Interviewer: Which surface does this minibinder cover on its target, bacterial D-aminoacyl-tRNA deacylase?

Target: MRAVVQRVTSAELRVKREGEWHRHAGIGQGLVVFGGLEAADGDRDIEWMGSKIANLRVFDDQAGKMNLSLLDLVAAGTEPGLLLVSNFTVAGNAQKGRRPDFFNAMKPPTASLVFDEFVRTCHRLAQGVIVVSGLFGAEMHVVVGNDGPVTIWLDSKG

Starting binder: NEEFKEAINKGYKYEKKQGYSIEEFAEYMEEEGPELIKYFISKGLMDPDKDYEFEFEFEDQDGKIEEREVSVNPKTKILTIN

A model of the two together, with the target as the first chain:
Amino acid sequence: MRAVVQRVTSAELRVKREGEWHRHAGIGQGLVVFGGLEAADGDRDIEWMGSKIANLRVFDDQAGKMNLSLLDLVAAGTEPGLLLVSNFTVAGNAQKGRRPDFFNAMKPPTASLVFDEFVRTCHRLAQGVIVVSGLFGAEMHVVVGNDGPVTIWLDSKG
Amino acid sequence: NEEFKEAINKGYKYEKKQGYSIEEFAEYMEEEGPELIKYFISKGLMDPDKDYEFEFEFEDQDGKIEEREVSVNPKTKILTIN
């Protein structure tokens, strides 16, 4: 499983329904995760990814060093957010040619089922965090206030 | 097996929104069937030694309802929409 993680001051996700854009989810301080499942991904990959995201030390401590995770922010008495966005194109390959390919991306409807399990895994592992998600397969607009910027690429396969 | 029917209906809704026909969805699901079946077996939601048949109503792009049968053989991992 691959993810692009952004530290944010805020984020908002809108979905297109019946030709119109509606606000679906939003967070304040926290992380936005664009997650892409690969064909061979299973329970081990989503568990690893959820644990990595919950414990990723990218928030500044009092000394201004990136030493705090989402869970550290919870322990300090804040309510950080985690916005999970299904994005199969993160599993894409653009190493050759001008056109990315997605042969190794997990396909619907299986991808929807596994991503729902990933969202549940994040709810379980990131207790005290406000966990919200996009709508799988929907046309989405995501507006992020990337804080830093801080952008981390993760791969459950190393 | 309501989870399986829900997964098929969600998949069709997505493909229909992209402009695909019921026949194009059927071809797609025959290719993706092995992975979907593998998922349901791994969750204990399908018995690999039983055959399954499901009846669906699919609404085409013109609003016409077509009744289709989905046959699943979990042992061979063959999914067919008839």

Designer: Mainly the target helix running from Pro109 through Glu117, plus the preceding loop, with the binder's second helix making most contacts. All structures and binding outcomes here are computed, not measured. Each step is compared with the baseline, the best design so far.

Interviewer: The first step is Y39M with F40W. Binder Tyr39 lies against the target's Thr110, Leu113 and Val114 and hydrogen-bonds to Glu117, while binder Phe40 touches Leu113. Is this likely to hurt?

Designer: Yes, predicted binding falls sharply, and no reliable pose emerges. Methionine lacks the hydroxyl and tryptophan may crowd the helix, but either could be responsible.

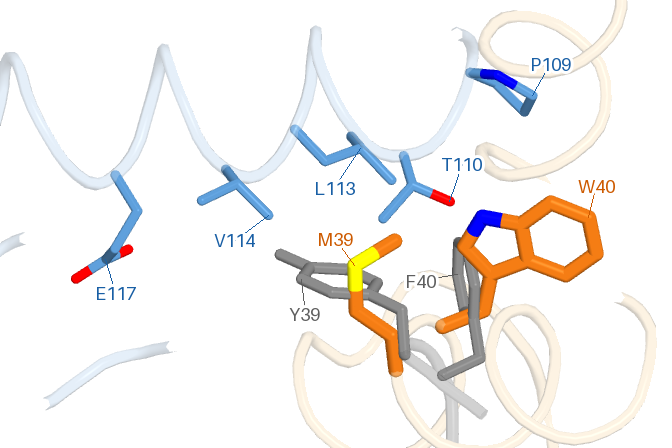
Y39M and F40W near target Thr110, Leu113, Val114 and Glu117, with old side chains gray, new ones orange and target residues blue. Each close-up shows one of several predicted models, with close polar atoms joined by dashes; the text follows the consensus of the predictions, so the two can differ.

Interviewer: Binder Leu36 rests on target Pro109, with a backbone hydrogen bond to Thr110. Binder Lys43 forms salt bridges with target Asp43 and Glu117. True or false: L36F with K43R would outperform the baseline.

Designer: False, it is predicted to underperform badly, and its placement is uncertain. Arginine keeps the charge, so the larger size of either newcomer may be the trouble.

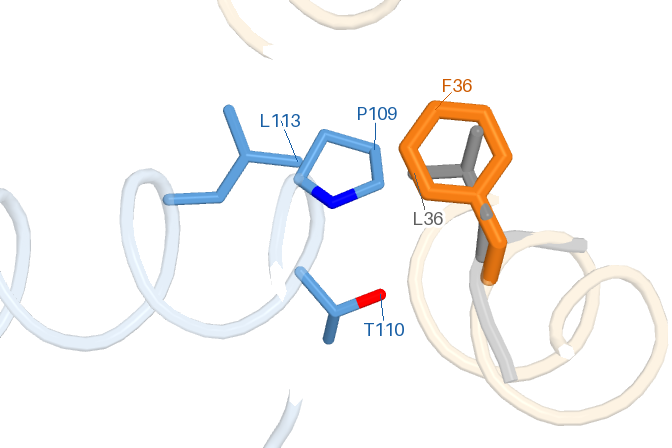
L36F beside target Pro109, Thr110 and Leu113.

Interviewer: Binder Glu32 sits against target Lys107. Does E32F, with K43H at the salt bridges, bind more tightly?

Designer: No, less tightly in the prediction, with no dependable pose. Both swaps remove a charge that complements the target, which may explain it.

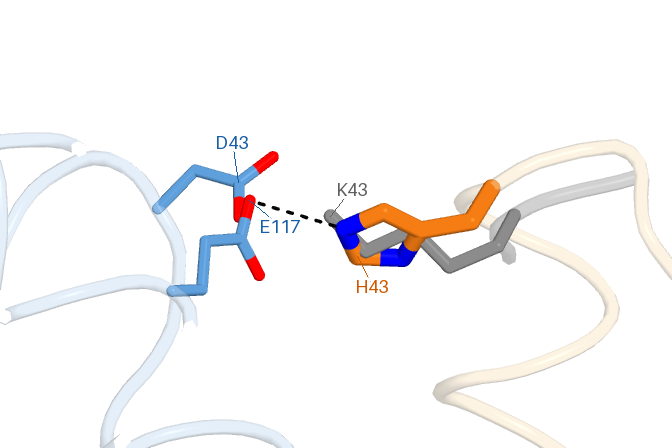
K43H beside target Asp43 and Glu117.

Interviewer: Binder Lys10 grazes target Asp116, and binder Met29 contacts Pro109. Would K10Y with M29R tighten or loosen the grip?

Designer: Loosen it greatly, by prediction, leaving the binding mode unresolved. Arginine may suit the nonpolar proline poorly, though Tyr10 could share the blame.

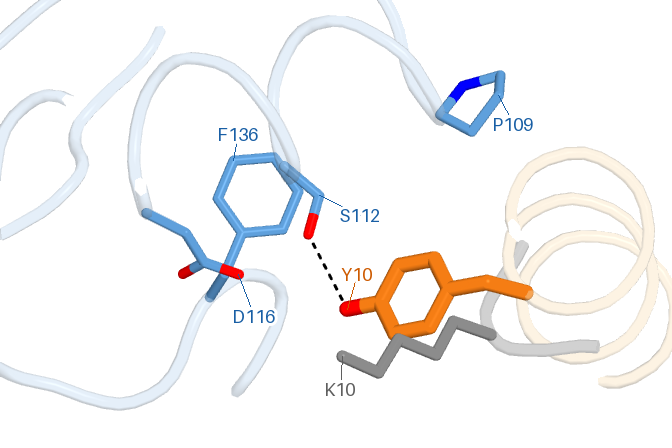
K10Y near target Pro109, Ser112, Asp116 and Phe136.

Interviewer: Binder Tyr14 touches target Gly137. Would Y14Q hurt, together with F40Y at the Leu113 contact?

Designer: Yes, it likely hurts, and the pose becomes doubtful. Losing one aromatic ring could cost packing, as could adding a hydroxyl to the other beside a leucine.

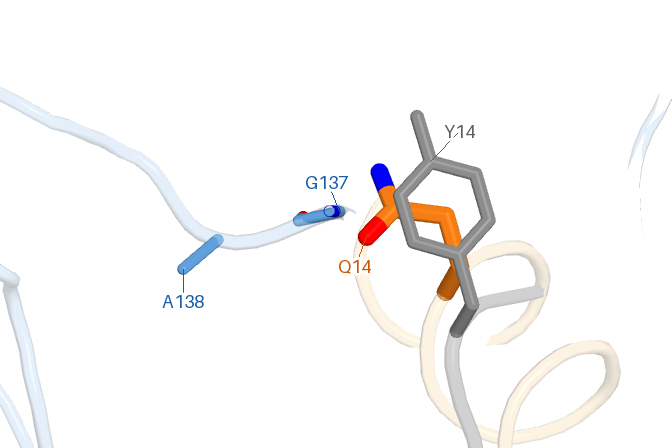
Y14Q near target Gly137 and Ala138.

Interviewer: Neither Gly11 nor Lys77 of the binder has a lasting target contact. True or false: G11A with K77G would beat the baseline.

Designer: False, they are predicted to roughly tie. Ala11 reaches target Pro109 without evident gain, and Gly77 makes no regular contact. Neither swap is kept.

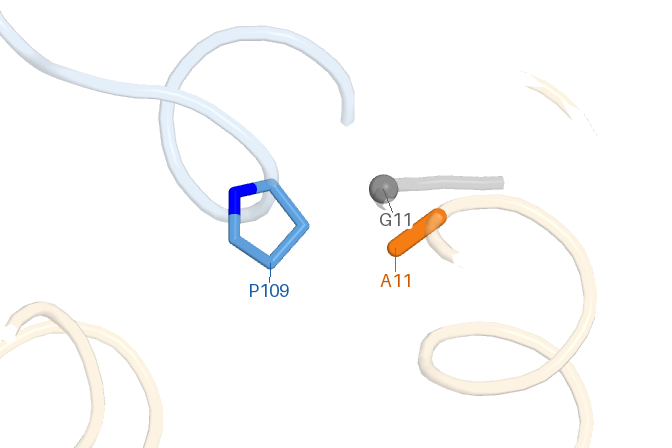
G11A beside target Pro109.

Interviewer: Binder Glu23, in the second helix, doesn't engage the target. Does E23D bind more tightly?

Designer: No, about as tightly in the model, so the baseline stands. Aspartate keeps the charge and likewise stays clear of the target.

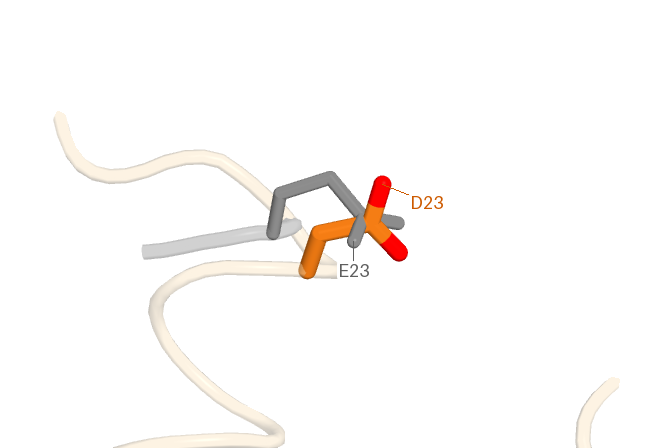
E23D, with no target residue close enough to show.

Interviewer: Binder Glu35 brushes target Ala39 and Thr110, while Phe56, in the binder's first strand, has no consistent contact. Would E35K with F56V tighten or loosen the grip?

Designer: Tighten it, the prediction says, and both enter the baseline. Lys35 just skims Thr110 and Val56 stays off the interface, so contacts don't explain the gain.

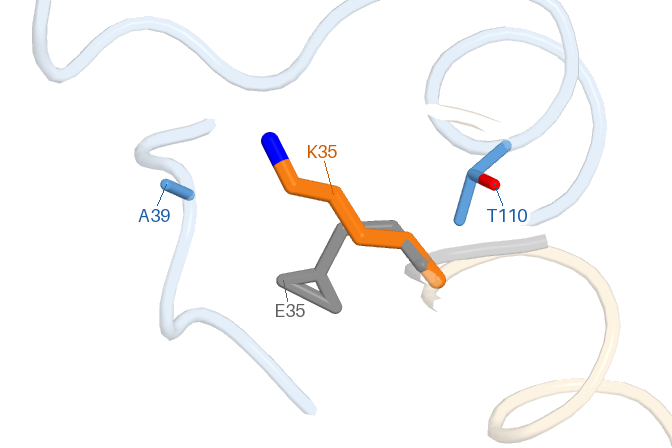
E35K near target Ala39 and Thr110.

Interviewer: Gln61 sits in a binder loop, off the interface. Is Q61F likely to hurt?

Designer: No, predicted binding stays about the same, probably because the ring finds no partner either. It isn't carried forward.

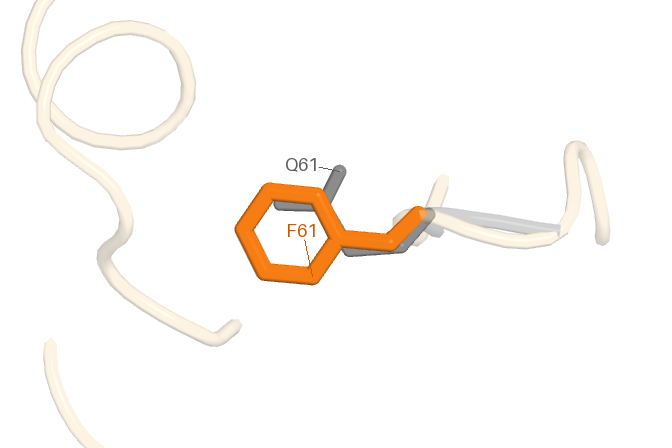
Q61F, with no target residue within drawing range.

Interviewer: E32G changes the residue against target Lys107, and S42N changes one with no stable contact. True or false: this pair would outperform the baseline.

Designer: False, it is expected to do far worse, with no trustworthy pose. Glycine removes the side chain facing the lysine and may weaken the helix, though Asn42 isn't cleared.

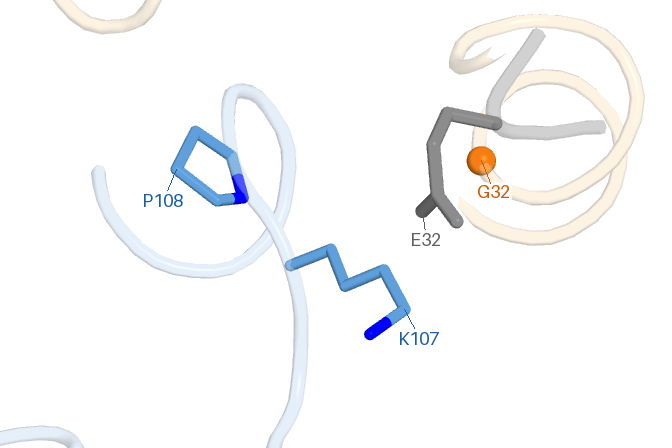
E32G near target Lys107 and Pro108.

Interviewer: In this baseline, binder Tyr14 contacts target Pro108, Phe136 and Gly137, and Met29 still meets Pro109. Does Y14F with M29I bind more tightly?

Designer: No, much less tightly by prediction, and the docking is uncertain. Both look conservative, but the tyrosine's hydroxyl or the methionine's flexible reach may matter.

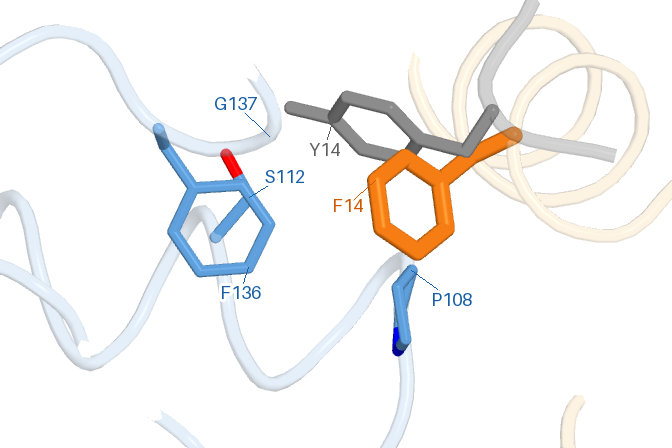
Y14F near target Pro108, Ser112, Phe136 and Gly137.

Interviewer: Now Y14F at that same patch, with Y39M. Binder Tyr39 here touches target Leu113 and Val114 and hydrogen-bonds to Glu117. Tighter or looser?

Designer: Much looser, as modelled. Phe14 keeps Pro108 and Gly137 but loses Phe136, and Met39 retains only Leu113. Binder Leu36 also loses its backbone hydrogen bond to Thr110. Thinner contact at both sites plausibly explains the drop.

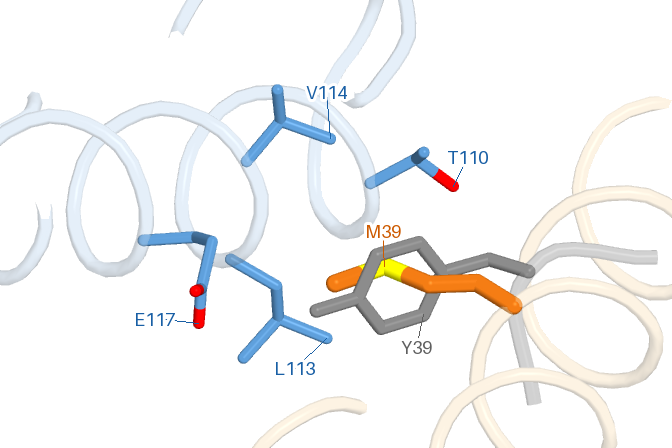
Y39M beside target Thr110, Leu113, Val114 and Glu117.

Interviewer: Binder Ile8, in the first helix, and Leu45, in a loop, make no sustained target contact. Would I8V with L45K hurt?

Designer: No, it should actually help predicted binding, and both join the baseline. Neither new residue engages the target, so the contacts offer no reason.

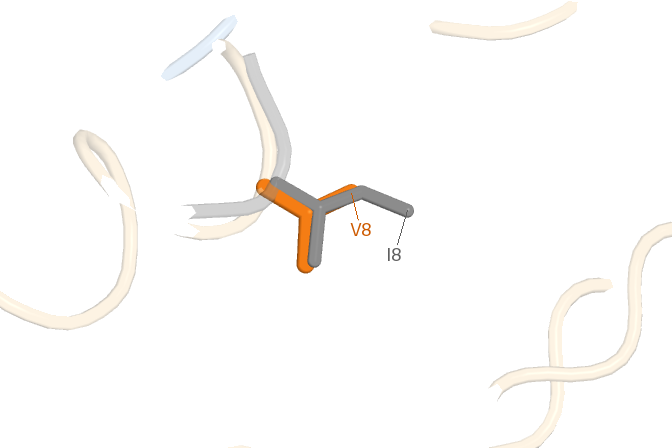
I8V, with no target residue near enough to draw.

Interviewer: E32M alters the contact with target Lys107, and Y39F alters the ring lying on the target helix and bonded to Glu117. True or false: they would beat the baseline.

Designer: False, they fall far short in the prediction, and no pose is convincing. Phenylalanine cannot make that hydrogen bond and methionine has no charge to attract lysine. Either loss might matter.

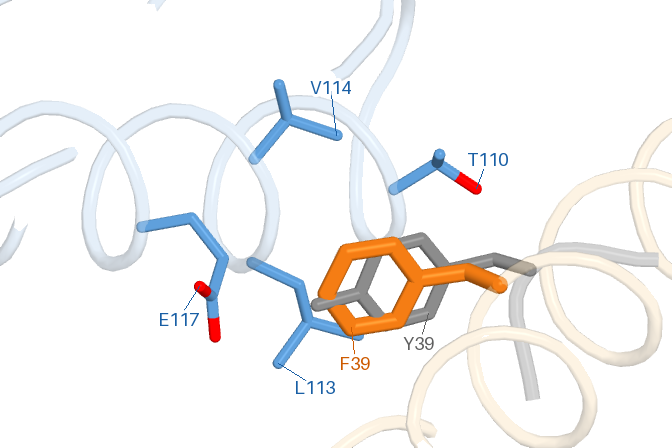
Y39F beside target Thr110, Leu113, Val114 and Glu117.

Interviewer: Binder Gly11 lightly touches target Pro109. Binder Tyr28 leans on Lys107 and hydrogen-bonds to the Pro108 backbone. Does G11P with Y28R bind more tightly?

Designer: No, predicted binding is far weaker and the binder shifts. Pro11 makes no lasting contact and Arg28 only grazes Pro108. Binder Tyr12 moves onto Pro108, while Tyr14 leaves both it and Phe136. Proline may distort the first helix, and the lost hydrogen bond may have anchored the second.

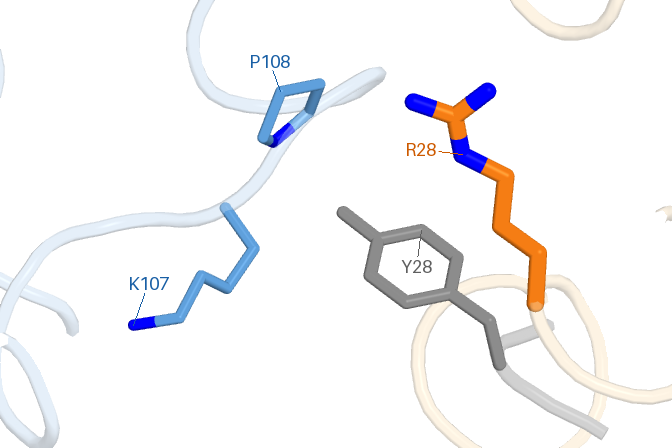
Y28R near target Lys107 and Pro108.

Interviewer: Would K43F alone, at the salt bridges to target Asp43 and Glu117, tighten or loosen the grip?

Designer: Loosen it considerably, in the model. Phe43 touches both acids but cannot pair with their charges, the likely cause. Binder Tyr39 also loses Thr110, and binder Lys45 ends up near the like-charged target Arg120.

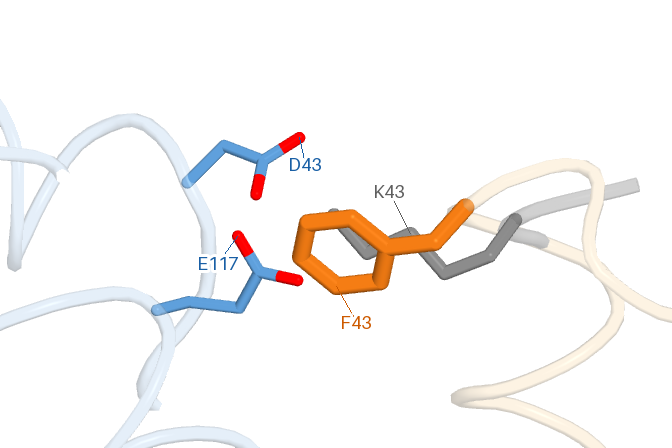
K43F beside target Asp43 and Glu117.

Interviewer: Binder Glu15, in the first helix, just brushes target Pro108. Is E15L likely to hurt?

Designer: No, it is predicted to help, and it is kept. Leu15 touches Pro108 just as lightly. A nonpolar neighbor may suit proline better, but the contacts don't establish that.

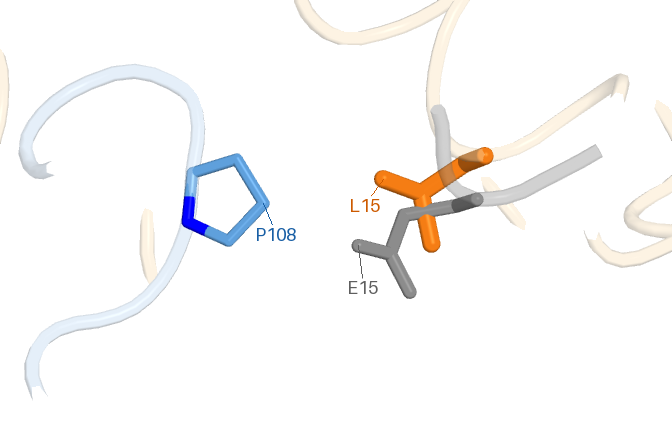
E15L near target Pro108.

Interviewer: Which design comes out best overall?

Designer: The one carrying I8V, E15L, E35K, L45K and F56V. It is predicted to bind far better than the start, with a confidently modelled interface.

Final binder: NEEFKEAVNKGYKYLKKQGYSIEEFAEYMEEEGPKLIKYFISKGKMDPDKDYEFEVEFEDQDGKIEEREVSVNPKTKILTIN

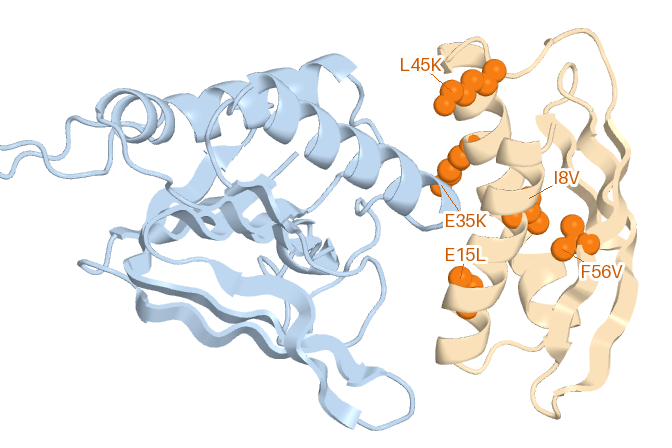
The final complex, with the target pale blue, the binder pale orange and the changed side chains as orange spheres.

Interviewer: So what does this target want from a binder?

Designer: The predictions favor nonpolar packing flanked by matched polar groups. Binder Tyr39 covers target Thr110, Leu113 and Val114 and hydrogen-bonds to Glu117. Binder Met29 and Leu36 cover Pro109, and Phe40 covers Leu113. Along the target's loops, binder Tyr28 bonds to the Pro108 backbone and Tyr14 meets Pro108 and Phe136. For charge, they favor binder Glu32 by target Lys107, and binder Lys43 by target Asp43 and Glu117.

They disfavor removing those charges, replacing those tyrosines or reshaping the nonpolar contacts, although most such swaps come in pairs and only Lys43 is tested alone. The predicted gains all come from the rim of the interface or beyond it, with the central residues left intact.